Editing an antibody Fv against an SseB domain protein

The target is an SseB protein N-terminal domain-containing protein from Eubacteriales: MDEYKNFTEEMLKDGSTLCYLKHRFLSKKTREQLDWLLACLRDSVLIVPTLPVSGKPDFLESDDGVRFLPVFSQEKQLPPDYMEEFDLRRMGIEECVGLAKEYPDCSGLVLDGFTEAMIIEYDLTDAILRIPSRLHPKEEEKGDAEA

The starting Fv, with its heavy chain (HC) and light chain (LC) each numbered sequentially, is: VH: QVQLQQSDAELVKPGASVKISCKASGYTSTNYFVHWAKQKPEQGLEWIGYIIPEEGSTKYNEKFKGKATLTADKSSSTAYMQLNSLTSEDSAVYFCKRTLSYHWGQGTTLTVSS VL: DIQMTQSPASLSVSVGETVTITCRASENIDNKLAWYQQKQGKSPQLLVYAASDLVDGVPSRFSGSGSGTQYSLKINSLQSEDFGSYYCQHSYNYPRTFGGGTRLEIK

The two are predicted to dock like this:
């Protein structure tokens, strides 16, 4: 029934599933499409452009002067200059949110900001992070053999 | 799209200095590069260097160290290139290019003439 | 420094012909190669980046290809607006360097 909520690592590796579900949600904006998209985002690996010298990420400013951390579903979503001048780091959504929150002027993420953009503010990132990870389960038993 | 407007053409004497500007409009990225290039009519393009205005960090082609100095004013979205100790070899068109622009600046023609 | 050897230096062709311009890097640049078009009296404009990716709005008659040290720009069915100069540039490391250019003229 909900095949997309049982995402495999292979399905999420190149970001095509994320990009497809983003498009479906933005086209129809139903709660069901949103739930699928958020579940996909929970375990997706995103591309984040960072400066090669400092490692600092770029930020994109909206018309209202609000700033967002640019994240990308696929390399083909990046403009030429991000491909050519920046280091491209691959990060899960939890890492992206942590990075964004290091900067007080940042109000969230923008997914695929140069094509079919989706703003992901912190209320929505909080909702994503409440979804249990299916590919990266909690590692509480990590110390089973070591303790 | 970012649009880049460079300062007007300059006619200067040998030994002088000149400061060429590159003003951006319509741009919303905060951590961007501004690159500079030189083009002589009988020669190709040469990369001069870049500045990252947010950090003040620069990188120069070794050929242009001591000749060019790159600076920026973040509040006016303007980058500058100063060329020192001008000779006839510095006569060229100078271009700027900024992160997330498809088009370079329109070019600034520098003529060094005695 | 990486040297970019571009050929031919000039080419005289007719509208409708197919043109190939080549660019050789002195070392592997891992597909970090751009192609620029420059019309007389104008600034360079980006056509291709990452060796083969067309900038949005560039006509599909342009294509980039290659890998390692050998790269090409192909123009199928040349149009009158395609005449001008073409430059390759690598973005693999610093300094950025350009090919010597190819002047494309009407026969």
């Amino acid at each position: 029934m909900d095949e997309y909520k049982n995402f495999t690592e292979e399905m999420l590796k190149d970001g095509s599933t994320l990009c497809y579900l983003k498009h479906r949600f933005l086209s129809k904006k139903t709660r069901e499409q949103l739930d699928w998209l958020l579940a996909c985002l929970r375990d997706s690996v995103l591309i984040v452009p960072t400066l090669p010298v400092s490692g600092k990420p770029d930020f994109l400013e909206s018309d209202d002067g609000v700033r967002f951390l640019p994240v990308f579903s696929q390399e083909k979503q990046l403009p030429p200059d991000y491909m050519e001048e920046f280091d491209l780091r691959r990060m899960g959504i939890e890492e992206c949110v942590g990075l964004a929150k290091e900067y007080p002027d940042c109000s969230g993420l923008v997914l695929d900001g140069f094509t079919e953009a989706m703003i992901i503010e912190y209320d929505l990132t909080d909702a994503i992070l409440r979804i249990p990870s299916r590919l990266h389960p909690k590692e509480e038993e990590k110390g089973d053999a070591e303790a | 799209q970012v649009q880049l407007q460079q300062s007007d053409a300059e006619l200067v004497k040998p030994g002088a200095s000149v400061k060429i500007s590159c003003k951006a409009s319509g741009y919303t990225s905060t951590n961007y590069f501004v690159h500079w290039a030189k083009q002589k009519p009988e020669q190709g393009l040469e990369w001069i260097g870049y500045i990252i205005p947010e950090e003040g960090s620069t990188k120069y082609n070794e050929k242009f160290k001591g000749k060019a100095t790159l600076t920026a004013d973040k509040s006016s979205s303007t980058a500058y290139m100063q060329l020192n100790s001008l000779t006839s070899e510095d006569s060229a068109v100078y271009f700027c290019k900024r992160t997330l622009s498809y088009h370079w600046g329109q070019g600034t023609t520098l003529t060094v003439s005695s | 420094d990486i040297q970019m050897t571009q050929s031919p230096a000039s080419l005289s062709v007719s509208v409708g012909e197919t043109v190939t311009i080549t660019c050789r890097a002195s070392e592997n640049i891992d597909n970090k190669l751009a192609w620029y078009q420059q019309k007389q009296g104008k600034s360079p404009q980006l056509l291709v980046y990452a060796a083969s990716d067309l900038v949005d709005g560039v006509p599909s008659r342009f294509s980039g290809s290659g890998s390692g040290t050998q790269y090409s720009l192909k123009i199928n069915s040349l149009q009158s607006e395609d005449f001008g100069s073409y430059y390759c540039q690598h973005s693999y490391n610093y300094p950025r360097t350009f090919g010597g250019g190819t002047r494309l003229e009407i026969k």

All structures and binding effects described here come from computation, with nothing measured.

Problem. Variant 1 changes HC His35 to Lys and LC Arg96 to Phe. The histidine hydrogen-bonds to target Glu85, and the arginine to the backbone of target Glu84. Is this variant predicted to bind less well than the starting design, our initial reference?

Solution. No, it is predicted to bind better, and becomes the reference. HC Lys35 forms salt bridges with both glutamates, while LC Phe96 rests against target Glu84. Lysine's more dependable positive charge probably suits this acidic patch, though either edit could contribute.

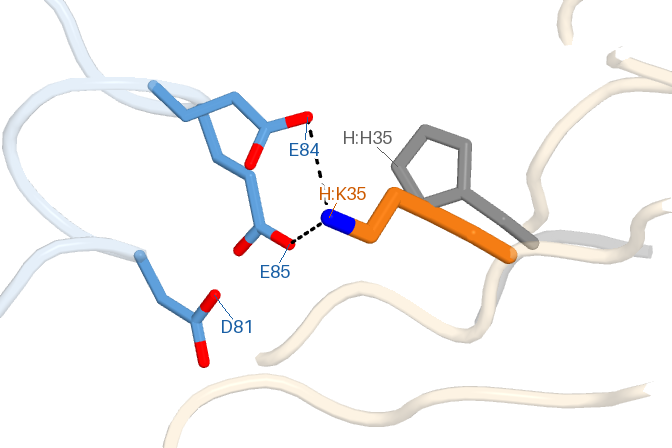
HC His35 to Lys near target Asp81, Glu84 and Glu85, with the old side chain gray, the new one orange and target residues blue. In every panel, a dashed line is a polar contact in that particular model; a bond that most other predictions lack is treated as absent in the text.

Problem. Variant 2 changes HC Lys97 to Glu and HC Ser101 to Glu. The lysine forms a salt bridge with target Asp81, which the serine only grazes. Do these edits improve predicted recognition of the target?

Solution. No, predicted recognition worsens sharply, and no reliable bound structure emerges. Replacing a salt bridge with negative charges beside an aspartate probably causes repulsion.

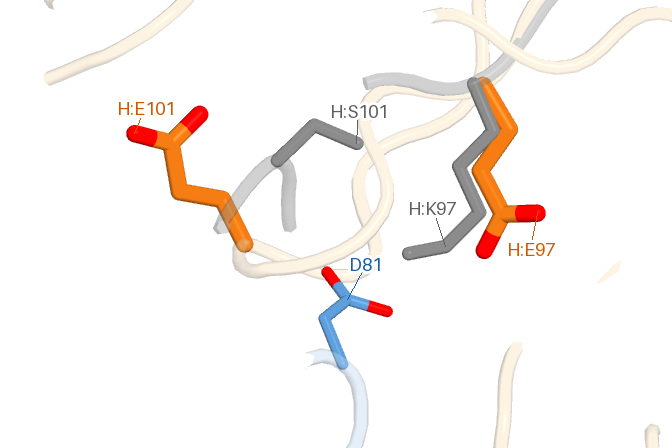
HC Lys97 to Glu and HC Ser101 to Glu near target Asp81, with the variant laid onto the reference pose.

Problem. Variant 3 changes HC Thr28 to Arg and HC Phe33 to Ile. The threonine brushes target Phe59, Leu60 and Glu61, while the phenylalanine lies against target Leu51, Pro52, Glu85 and Phe86. Is the effect on predicted affinity positive, negative or null?

Solution. Essentially null, so the reference stays. HC Arg28 hydrogen-bonds to target Glu61 backbone to backbone, which requires no arginine side chain. HC Ile33 keeps only target Leu51. HC Thr99 gains contact with target Phe86, while HC Lys35 and LC Phe96 lose their links to target Glu84. Gains and losses may cancel.

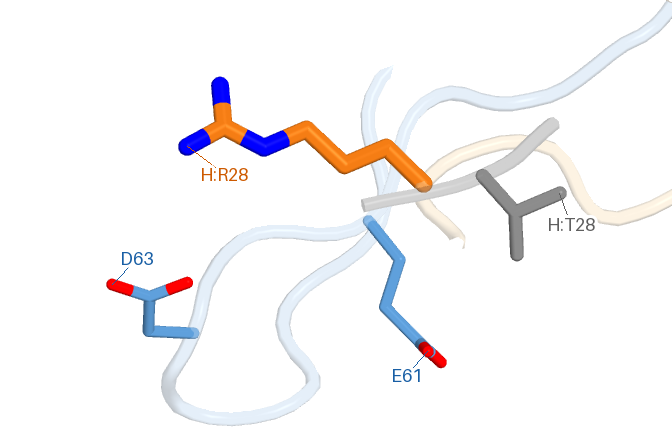
HC Thr28 to Arg near target Glu61 and Asp63.

Problem. Variant 4 changes HC Thr28 to Val, HC Lys97 to Asp and LC Tyr49 to Leu. The threonine skims target residues 59 to 61, the lysine pairs with target Asp81, and the framework tyrosine touches target Pro80 and Met83. Is any binding penalty predicted?

Solution. Yes, a large one, and the binding position becomes uncertain. As in variant 2, an acid at HC 97 plausibly repels target Asp81, although the other edits may add to the loss.

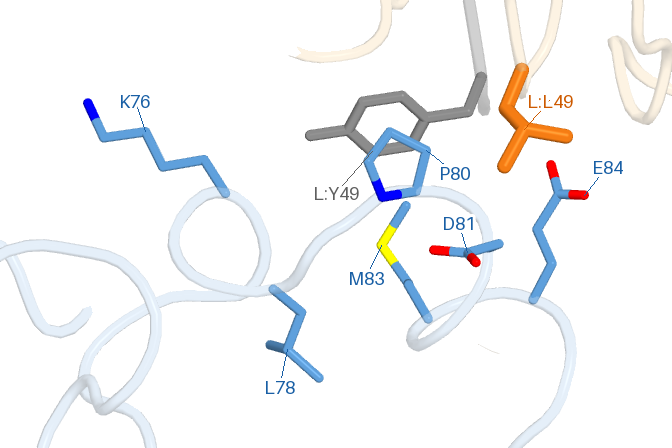
LC Tyr49 to Leu near target Pro80, Asp81 and Met83.

Problem. Variant 5 changes HC Leu100 to Gly and returns LC Phe96 to Arg. The leucine, in the third HC binding loop, nestles against target Pro79 and Phe114 and bonds through its backbone to target Asp81. The phenylalanine touches target Glu84. Is this variant expected to bind less well than the reference?

Solution. Yes, less well. HC Gly100 keeps the backbone hydrogen bond but loses the nonpolar contacts. LC Arg96 regains its bond to the backbone of target Glu84, while HC Lys35 loses its salt bridge to that residue. Lost hydrophobic packing is a likely cost, though the reversion may matter too.

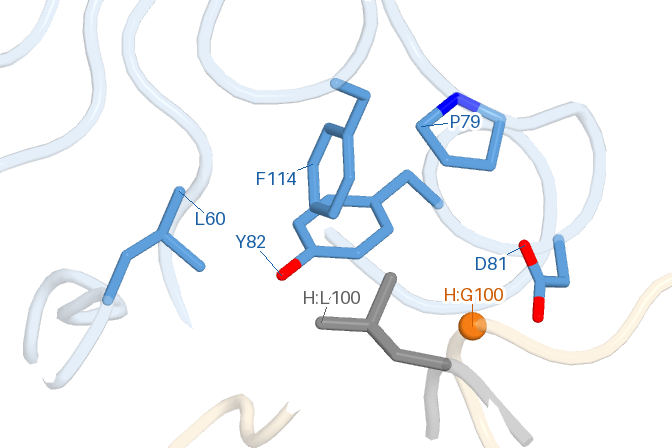
HC Leu100 to Gly near target Pro79, Asp81, Tyr82 and Phe114.

Problem. Variant 6 changes HC Leu100 to Lys and LC Tyr49 to Phe. The leucine contacts target Pro79, Asp81 and Phe114, and the tyrosine target Pro80 and Met83. Does modelled recognition improve?

Solution. No, it falls steeply, and the model cannot settle on a complex. Lysine may put a charge into a largely nonpolar spot, but the effect of removing the tyrosine hydroxyl cannot be separated out.

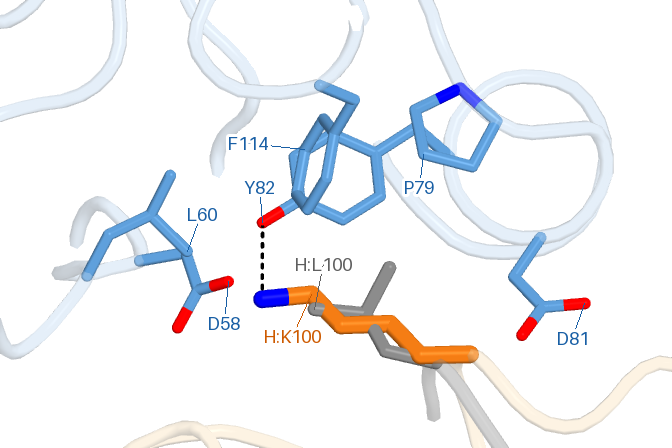
HC Leu100 to Lys near target Pro79, Asp81, Tyr82 and Phe114.

Problem. Variant 7 changes HC Phe33 to Val and LC Ser91 to Asp. The phenylalanine spans target Leu51, Pro52, Glu85 and Phe86, and the serine sits against target Glu84. Is the effect on computed affinity positive, negative or null?

Solution. Strongly negative, with no dependable binding geometry. Aspartate beside target Glu84 is the likelier cause, since like charges repel and variant 3 tolerates a smaller residue at HC 33.

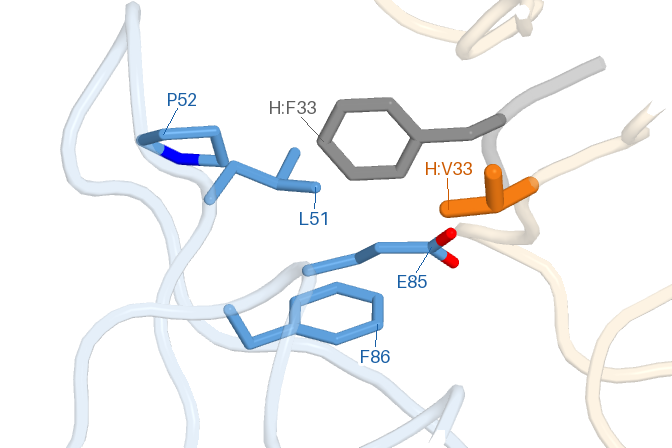
HC Phe33 to Val near target Leu51, Pro52, Glu85 and Phe86.

Problem. Variant 8 changes HC Thr30 to Trp, HC Leu100 to Asn and HC Ser101 to Ile. The threonine makes backbone hydrogen bonds with target Asp58 and Phe59 and touches target Arg67. The leucine meets target Pro79 and Phe114, and the serine grazes target Asp81. Is a binding penalty expected?

Solution. Yes, a penalty. HC Trp30 touches target Phe59 and Arg67 but loses the backbone bonds, perhaps because its bulk shifts the first HC binding loop. HC Asn100 loses target Phe114, and HC Ile101 still only grazes target Asp81. The losses at both HC 30 and HC 100 could contribute.

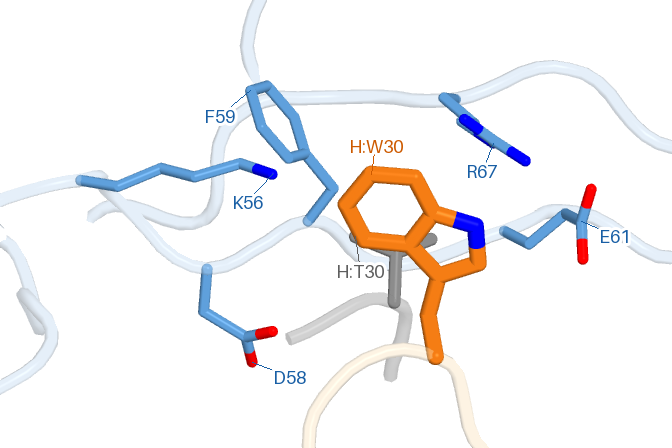
HC Thr30 to Trp near target Asp58, Phe59 and Arg67.

Problem. Variant 9 changes HC Asn31 to Asp, HC Leu100 to Val and LC Tyr49 to Phe. The asparagine touches target Leu51 and hydrogen-bonds with target Pro57 and Asp58. The leucine and tyrosine flank target Pro79 and Pro80, respectively. Is this variant predicted to bind less well than the reference?

Solution. Yes, far less well, and its placement is unresolved. The new aspartate may repel target Asp58, and valine may be too short to replace leucine, but no edit is tested alone.

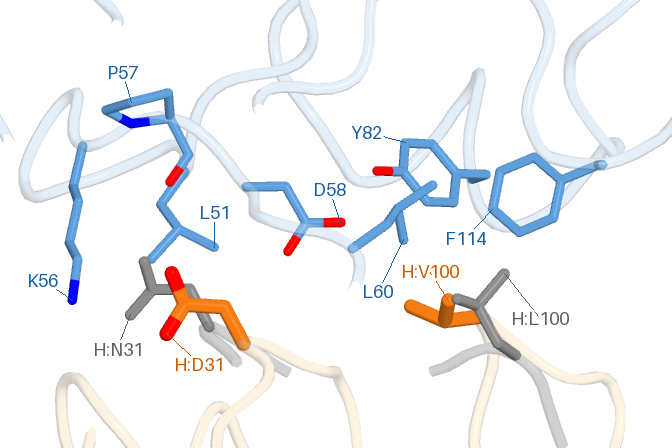
HC Asn31 to Asp and HC Leu100 to Val near target Leu51, Pro57, Asp58 and Phe114.

Problem. Variant 10 changes HC Tyr27 to Gln, HC Phe33 to Val and LC Tyr94 to Glu. The HC tyrosine has no lasting target contact, the phenylalanine meets target Leu51, Pro52, Glu85 and Phe86, and the LC tyrosine brushes target Glu85. Do these edits improve predicted recognition?

Solution. Yes, predicted recognition improves, and this becomes the reference. HC Val33 touches only target Glu85, neither HC Gln27 nor LC Glu94 makes steady contact, and LC Phe96 loses target Glu84. The contacts do not explain the gain. Valine's tolerance here does strengthen the suspicion of LC Asp91 in variant 7.

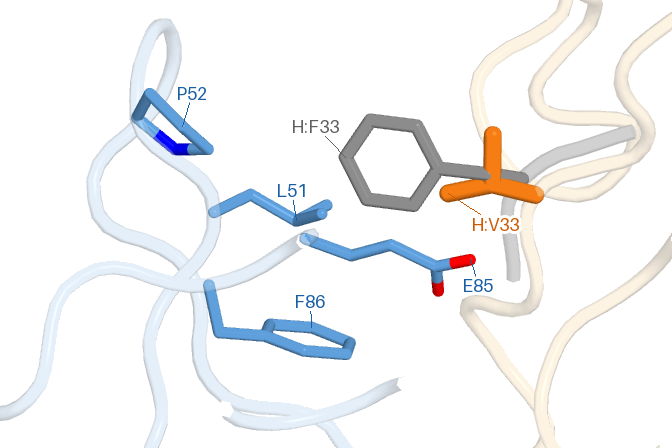
HC Phe33 to Val near target Leu51, Pro52, Glu85 and Phe86.

Problem. Variant 11 changes HC Ser101 to Asn, LC Tyr49 to Phe and LC Ser91 to Leu. The HC serine now bonds through its backbone to target Asp81, the tyrosine touches target Pro80 and Met83, and the LC serine meets target Glu84. Is the effect on predicted affinity positive, negative or null?

Solution. Heavily negative, with no trustworthy complex. Larger residues may crowd the serine sites. LC Phe49 also appears in variants 6 and 9, which makes it suspect, though it always comes with other edits.

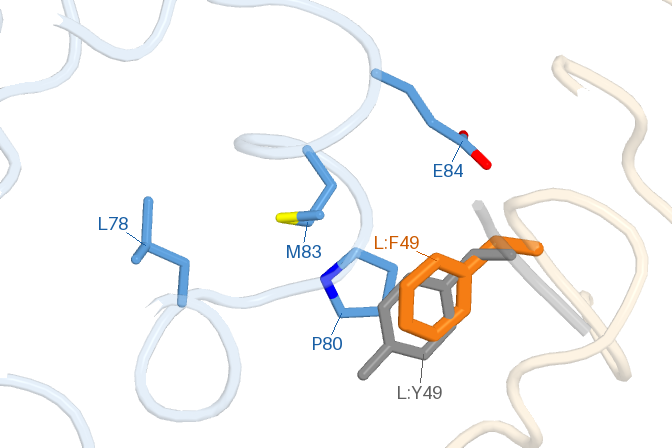
LC Tyr49 to Phe near target Leu78, Pro80, Met83 and Glu84.

Problem. Variant 12 changes HC Thr28 to Tyr, HC Thr99 to Val and LC Asp53 to Val. HC Thr28 shares a backbone hydrogen bond with target Glu61, while HC Thr99 touches target Tyr82 and hydrogen-bonds to target Glu85. The aspartate makes no steady contact. Is any binding penalty computed?

Solution. Yes, a severe one, and the bound arrangement is unclear. Valine resembles threonine in shape but lacks its hydroxyl, so losing the bond to target Glu85 is one possible cause among these edits.

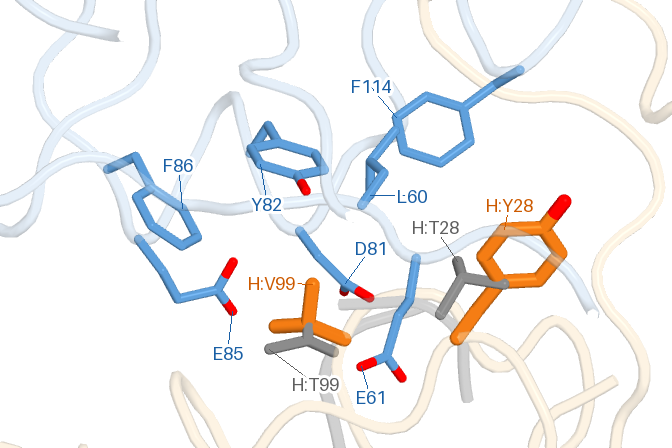
HC Thr99 to Val and HC Thr28 to Tyr near target Glu61, Tyr82 and Glu85.

Problem. Variant 13 changes HC Arg98 to Tyr and HC Leu100 to Trp. The arginine skims target Asp81, and the leucine fits against target Pro79, Tyr82 and Phe114. Is this variant expected to bind less well than the reference?

Solution. Yes, much less well, with no convincing docking. Tryptophan may overfill the leucine's site, and removing arginine takes positive charge away from an acidic neighborhood.

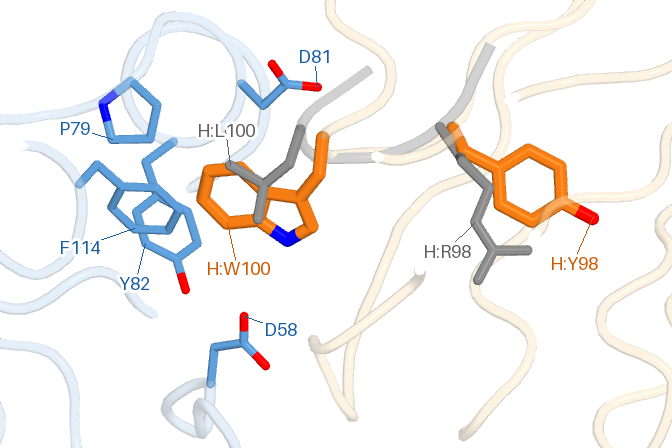
HC Leu100 to Trp and HC Arg98 to Tyr near target Pro79, Asp81, Tyr82 and Phe114.

Problem. Variant 14 changes HC Thr30 to Ile and HC Asn31 to Met. The threonine hydrogen-bonds with target Asp58 and Phe59 and touches target Arg67. The asparagine meets target Leu51 and bonds with target Pro57 and Asp58. Does modelled recognition improve?

Solution. Yes, it improves, and these edits are kept. HC Ile30 retains the bonds made by its backbone and adds contact with target Glu61. HC Met31 gives up the bond to target Pro57 but adds contact with target Lys56. HC Glu54 gains a salt bridge to target Arg67, while LC Ser91 loses target Glu84. The pair probably helps by extending packing without breaking the loop's backbone pairing.

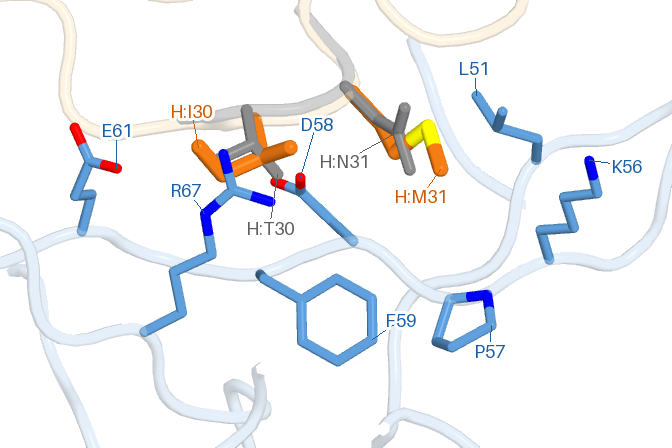
HC Thr30 to Ile and HC Asn31 to Met near target Leu51, Lys56, Asp58, Phe59, Glu61 and Arg67.

Variant 14 is the best design overall, with a confidently modelled interface and far better predicted binding than the start. It carries the edits of variants 1, 10 and 14: VH: QVQLQQSDAELVKPGASVKISCKASGQTSIMYVVKWAKQKPEQGLEWIGYIIPEEGSTKYNEKFKGKATLTADKSSSTAYMQLNSLTSEDSAVYFCKRTLSYHWGQGTTLTVSS VL: DIQMTQSPASLSVSVGETVTITCRASENIDNKLAWYQQKQGKSPQLLVYAASDLVDGVPSRFSGSGSGTQYSLKINSLQSEDFGSYYCQHSYNEPFTFGGGTRLEIK

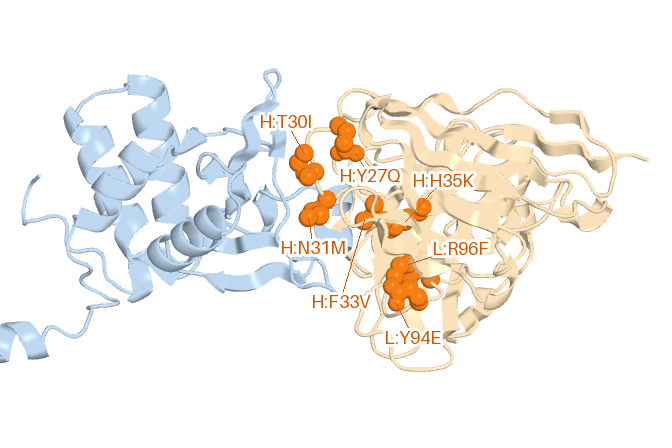
The whole final complex, with the target pale blue, the binder pale orange and side chains that differ from the start as orange spheres.

On this target, the predictions favor positive charge facing the acidic helical residues: HC Lys97 at target Asp81, and HC Lys35 at target Glu84 and Glu85. They favor a medium-sized hydrophobe, HC Leu100, against target Pro79, Tyr82 and Phe114, with LC Tyr49 retained at target Pro80 and HC Thr99 beside target Glu85. Along target Asp58 to Glu61, they favor intact backbone hydrogen bonds from HC 28, 30 and 31, with moderate nonpolar side chains such as HC Ile30 and Met31. HC 33 need not be aromatic.

Since every variant combines edits, the cautions are inferences. The predictions argue against acids at HC 31, 97 and 101 or LC 91, all of which face target acids, against tryptophan at HC 30, and against replacing HC Leu100, LC Tyr49 or the small LC Ser91.